User: The target is a bacterial G/U mismatch-specific DNA glycosylase: MSPWKPSREIQLKSIARRVPDVIAENLNVLFCGINPGLYSAAVGHHFAGPGNLFWPTIYKAELTPRLFTAFDEPEMLALGFGITNLVPRASANAEDLTKEELRAGARTVGRKVRKFKPRFLAVLGLAAYRVAFEKTKAQVGFQDPIGATKVYLLPNPSGLNAFHQPAVLNEMFGAFRAELLKPGL

The starting minibinder is: MDELLKRIAPNPEHRRAVFRFMREWYEENGLDPAKSHPGELDPEVRRRYREALEAFLREELAR

Predicted starting complex, target first:
């Protein structure tokens, strides 16, 4: 079956819908987006919007052996990867989220990390991380850990800036992959 | 299939074996790893891939 191509009308009807986490215990990386876009909520899969560079970016960083789409999402688990979001509700723009929602999201993700204990939590969005975790000057790279889980901050692979600067995105994810390859410390 | 994937997920050796399997299966079948959309795969090829993956996951977990 071809990937879904929901109409704009169907996308708008997906406001506040949720996309199930892709999660299991002891993952290598739990990727954490900001919240589902309307396209992703409409199809029920993460990072599904046509402007989202997540899937080609992790392929170019050699995290996956082939180019995945959101349709291949369950196979991520077998590679040791999961997917969650800070805020579970879908919206047209991440800017529609309140600071309170983002801070509550940080608490919820913290509980998931303590329960599932991934080696890394990779948060995909500087601005959202800064608000959610109250770290106003946080930059790409390592952050304070959550328990034994290392926290790594990466650029948001979605939106116009990611689309226009794919080389910067690829470089940052490549640096992250290099950290994943280091012996377990 | 979902339960098999979750059982593989925690073990680094299993995960590396799956990565190799996915890459090698594509190479052995002359498939371009840069193309991902299911509609770009022949439905029969896609069925064979899914069957092979499931069999591989069961075999890997039995080790």

How does it sit?

Expert: Binder L5 and I8, in helix 1, rest on the target helix around A78. From helix 2, F19 and M22 cover target P65 and L79. The following loop pairs P33 with target L67 through a backbone hydrogen bond, and Y49 in helix 3 hydrogen-bonds to target E75. These structures are modeled, so every binding effect is a prediction rather than a measurement.

User: Call the best design so far the parent. Where does the L5S/R15K/R23I trial land relative to it?

Expert: Far below it in predicted binding. In the parent, L5 lies against target P74, E75 and A78, R15 meets target N28, L79 and G80, and R23 hydrogen-bonds to the backbone of target P65. Isoleucine's side chain cannot make that bond, but the variant has no reliable placement, leaving the cause uncertain.

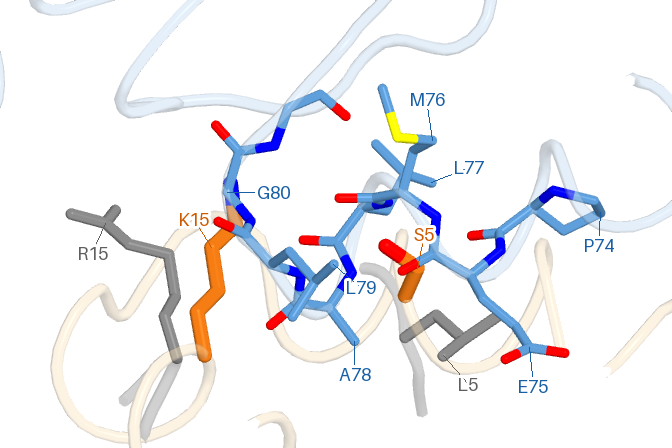
R15K and L5S overlaid on the parent's pose near target P74 to F81, with old side chains gray, new ones orange and target residues blue. Each close-up shows one of several predicted models, with close polar atoms joined by dashes; the text counts only contacts that most of the models share.

User: Would K6L/P10G/A34E count as affinity maturation?

Expert: No, predicted affinity stays flat. Leucine only grazes target A24 and L77, where K6 rests, while binder A9 gains contact with target L77. In the loops, position 10 still skims target E25 and N26, and position 34 still meets target Y59.

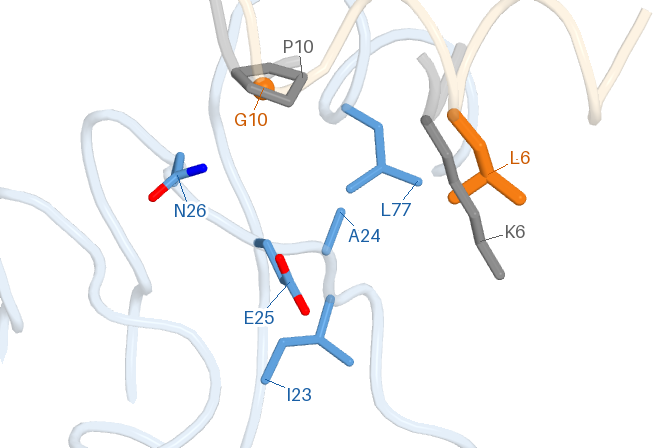
K6L and P10G beside target A24, E25, N26 and L77.

User: Following L5Y/R15I/R23W, how does the binder compare with the parent?

Expert: It is predicted to bind far worse, with no dependable pose. Bulky rings replace the leucine against target A78 and the arginine bonded to target P65. Crowding or loss of that bond could contribute.

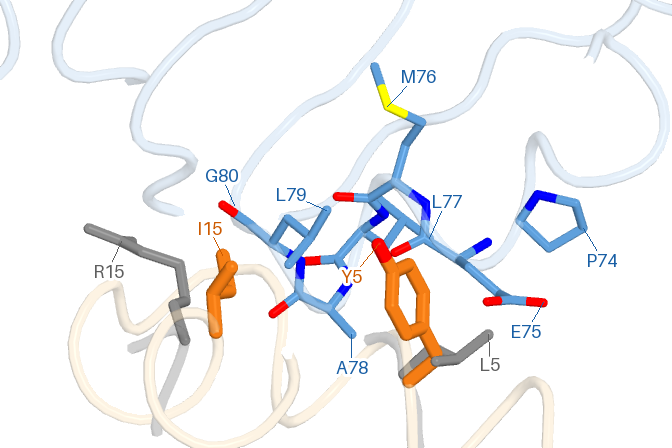
R15I and L5Y overlaid on the parent's pose near target P74 to G80.

User: Verdict on I8M/A9W/P38W?

Expert: Strongly detrimental, as modeled. W9 presses on target A24, L27, L77 and G80, which alanine only brushes, and W38 adds a hydrogen bond to the backbone of target F71. However, position 8 loses target A78, K6 loses target A24, and R15 loses target G80. Bulk at the end of helix 1 may displace its neighbors.

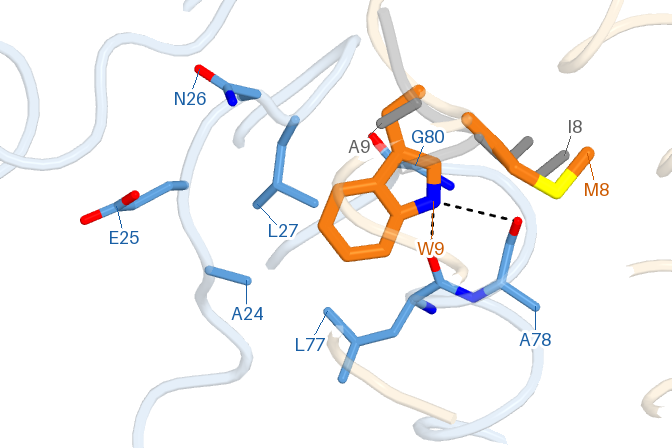
A9W and I8M near target L27, L77 and A78, with the parent overlaid on the new pose.

User: Is R15V/F19V/Y26F an upgrade?

Expert: No, it's a predicted downgrade. In helix 2, V19 keeps target P65 but loses target T64 and L79, while V15 trades target N28 and G80 for target A78. F26 still meets target R66. Valine may be too short to fill the space that F19 covers, though this trial does not isolate it.

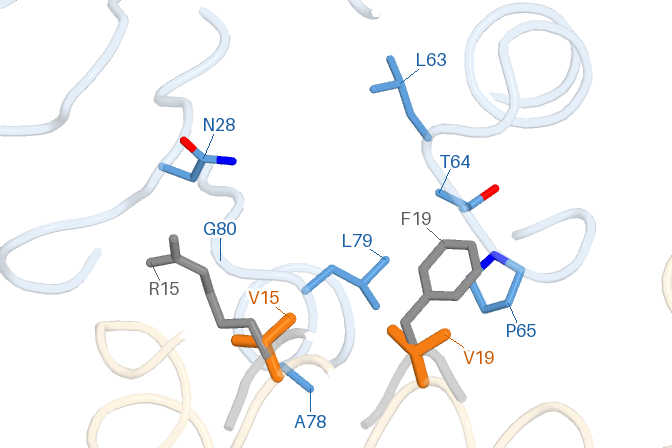
R15V and F19V near target N28, T64, P65 and L79.

User: Where does A9W/H37Y land?

Expert: Far below the parent, by prediction. A9 and the loop residue H37 originally just skim the target, near its L27 and T69 respectively. The variant cannot be placed confidently, so crowding by W9 remains an inference.

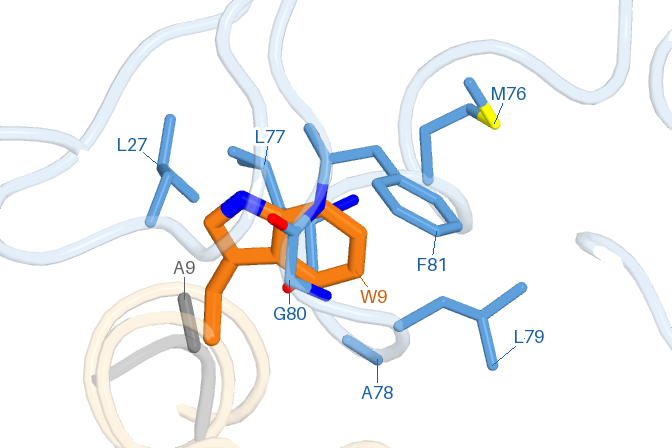
A9W overlaid on the parent's pose near target L27, L77 and G80.

User: Would L5M/R50Y mature affinity?

Expert: Yes, predicted affinity rises, and this becomes the parent. Flexible, nonpolar M5 keeps leucine's contacts and also reaches target L77. In helix 3, R50 has no stable contact, whereas Y50 hydrogen-bonds to target E75, whose carboxylate suits a hydroxyl donor. Either replacement, or both, could explain the gain.

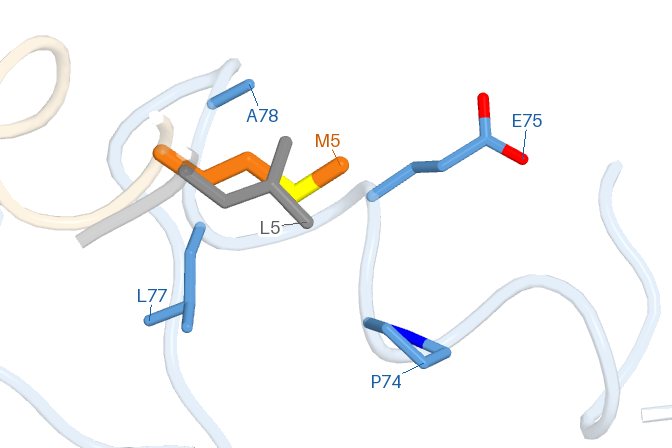
L5M beside target P74, E75, L77 and A78.

User: Following M5S/R15V/L57Y, how does binding compare?

Expert: It is expected to be comparable. Small S5 loses target P74 and E75, and V15 retains only target L79. Y57 in helix 3 settles against target A78, which leucine hardly reaches, perhaps offsetting those losses.

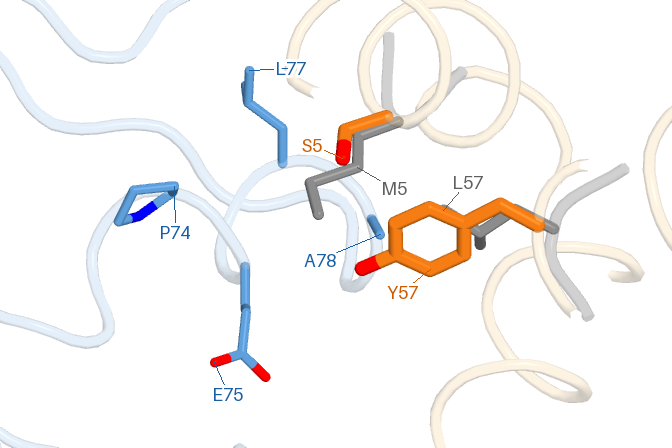
M5S and L57Y beside target P74, E75, L77 and A78.

User: Verdict on A9H/L53N?

Expert: Strongly detrimental in the prediction. H9 gains packing and a hydrogen bond to the backbone of target E25, but R15 loses target G80. Polar N53 nearly lets go of target E75, and Y50's bond to that glutamate disappears. L53 may help support that bond, while histidine may crowd its site.

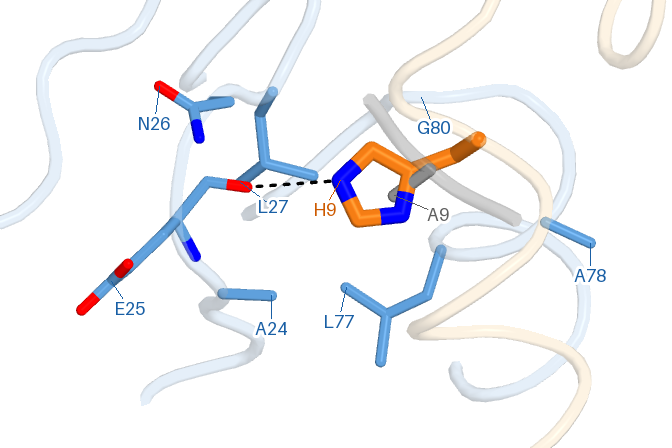
A9H near target E25, L27, A78 and G80.

User: Is I8L/A9L/R15D an upgrade?

Expert: No, it's a large predicted downgrade, without a trustworthy pose. It reshapes the side chain on target A78, enlarges position 9, and puts a short acid where arginine lies along target L79. A carboxylate may suit that nonpolar neighbor poorly, but the effects cannot be separated.

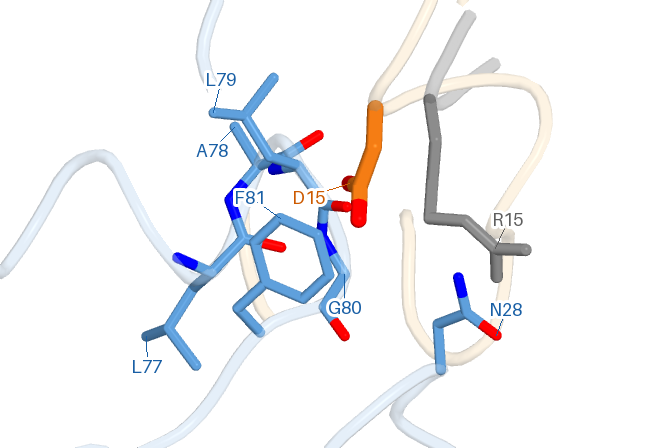
R15D overlaid on the parent's pose near target N28, L79 and G80.

User: Where does P10F/S36Y/P38Y land?

Expert: On par with the parent, as computed. F10 adds packing on target E25 and uses its backbone to bond to target N26. Y38 exchanges target R66 for target P3, F71 and D72, Y36 stays peripheral, and M5 loses target L77. The extra loop contacts bring no net gain.

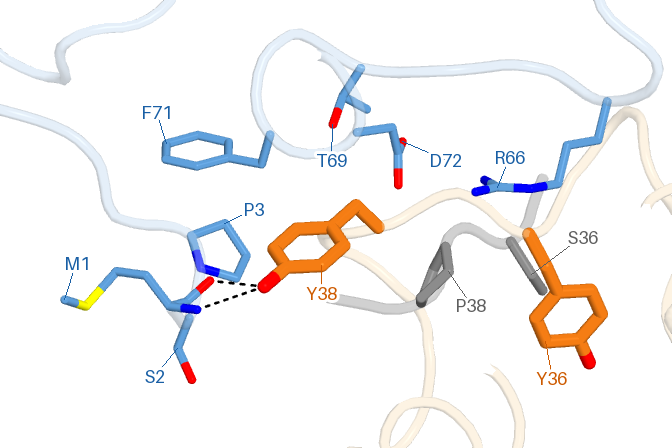
P38Y and S36Y near target P3, R66, F71 and D72.

User: Would P10R/E40S mature affinity?

Expert: No, modeled affinity stays level. R10 touches target N26 more lightly than proline does, while R15 gains a bond to that residue's backbone. Position 40 goes from no stable contact to brushing target P3, suggesting a marginal role.

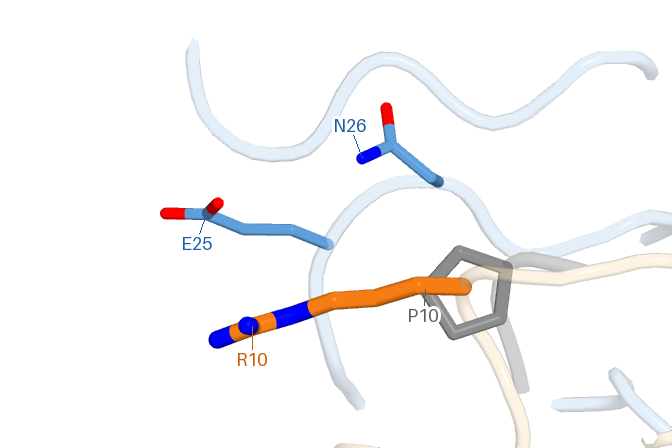
P10R beside target E25 and N26.

User: Following A9G/P10R/G39L, how does the binder compare?

Expert: It is predicted to bind comparably. G9 remains in light contact, R10 keeps target N26, and the larger L39 reaches target P3 and F71. Elsewhere, gains and losses may cancel: H37 bonds to target T69, for example, but V18 and M22 lose target A78 and L79 respectively.

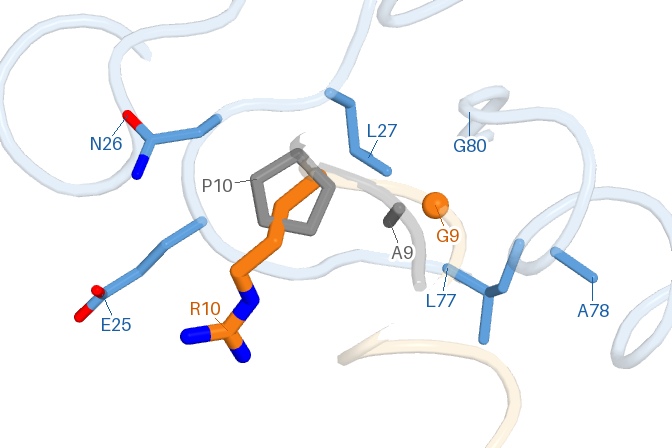
A9G and P10R near target N26, L27 and L77.

User: Verdict on D2E/A9G/F19W?

Expert: Beneficial by prediction, so these join M5 and Y50 in the parent. W19 keeps phenylalanine's contacts with target T64, P65 and L79 and adds hydrogen bonding to the backbone of target E62 and L63. Its indole NH offers a donor that phenylalanine lacks. The longer E2 now rests on target L77, while G9 still only grazes the surface. W19 is a plausible contributor, though it is not tested alone.

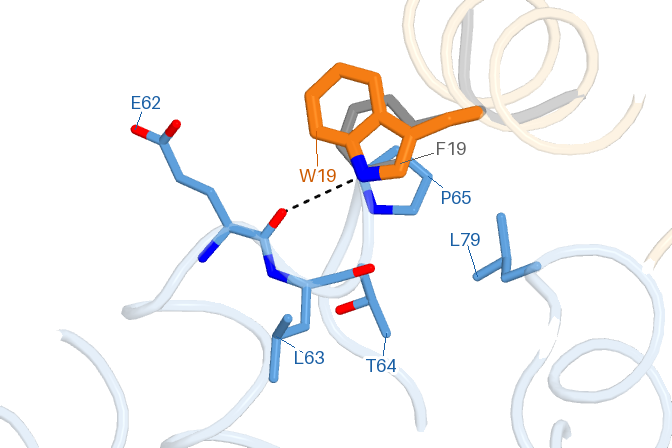
F19W beside target E62, L63, T64, P65 and L79.

User: Is I8V/Y50Q an upgrade?

Expert: No, it's a predicted sideways move. The shorter V8 scarcely reaches target A78, and Q50 loses tyrosine's bond to target E75. The contacts do not explain the tolerance, but that bond appears dispensable here.

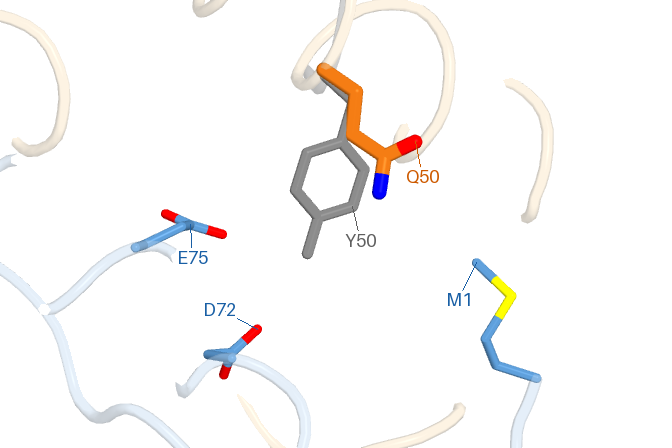
Y50Q near target D72 and E75.

User: Where does M22L/P33I/L53R land?

Expert: Far below the parent in modeled binding. Position 22 loses target P65, E75 and L79, I33 loses the backbone pairing with target L67, and R53 leaves target E75 despite their opposite charges. The binder shifts, and W19's hydrogen bonds vanish too. Together, the original residues probably help seat it.

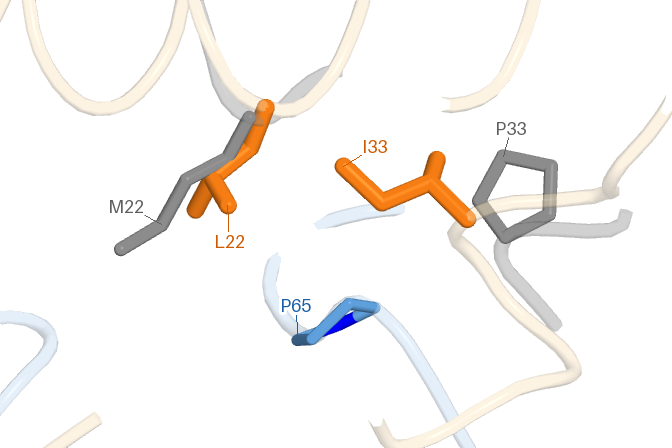
M22L and P33I near target P65, with the parent overlaid on the new pose.

User: Which design is best overall?

Expert: The one carrying D2E/L5M/A9G/F19W/R50Y, which has a confidently modeled interface and is predicted to bind far better than the start: MEELMKRIGPNPEHRRAVWRFMREWYEENGLDPAKSHPGELDPEVRRRYYEALEAFLREELAR

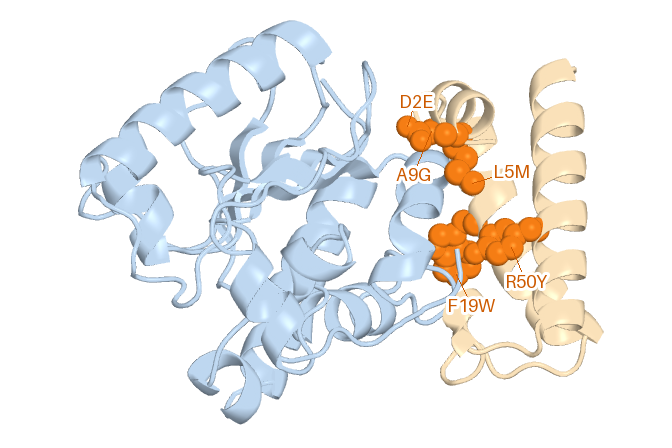
The final complex, with the target pale blue, the binder pale orange and side chains that differ from the start as orange spheres.

User: What does this target want from a binder?

Expert: The predictions favor nonpolar coverage of the target helix from P74 to L79, plus hydrogen bonds to the target backbone from E62 to L67. On the binder, that means flexible methionines at 5 and 22, a large aromatic donor at 19, arginine at 23 and proline at 33. Y49 supplies a hydroxyl and L53 nonpolar packing for target E75, while Y50 seems optional.

They also favor alanine or glycine at 9, since every variant with something larger there fares far worse. Avoid combinations that shrink 19, put an acid at 15, make 23 hydrophobic or make 53 polar, and expect little from extra loop contacts at 10, 38 or 39. Because the replacements come in groups, each single-position preference remains an inference.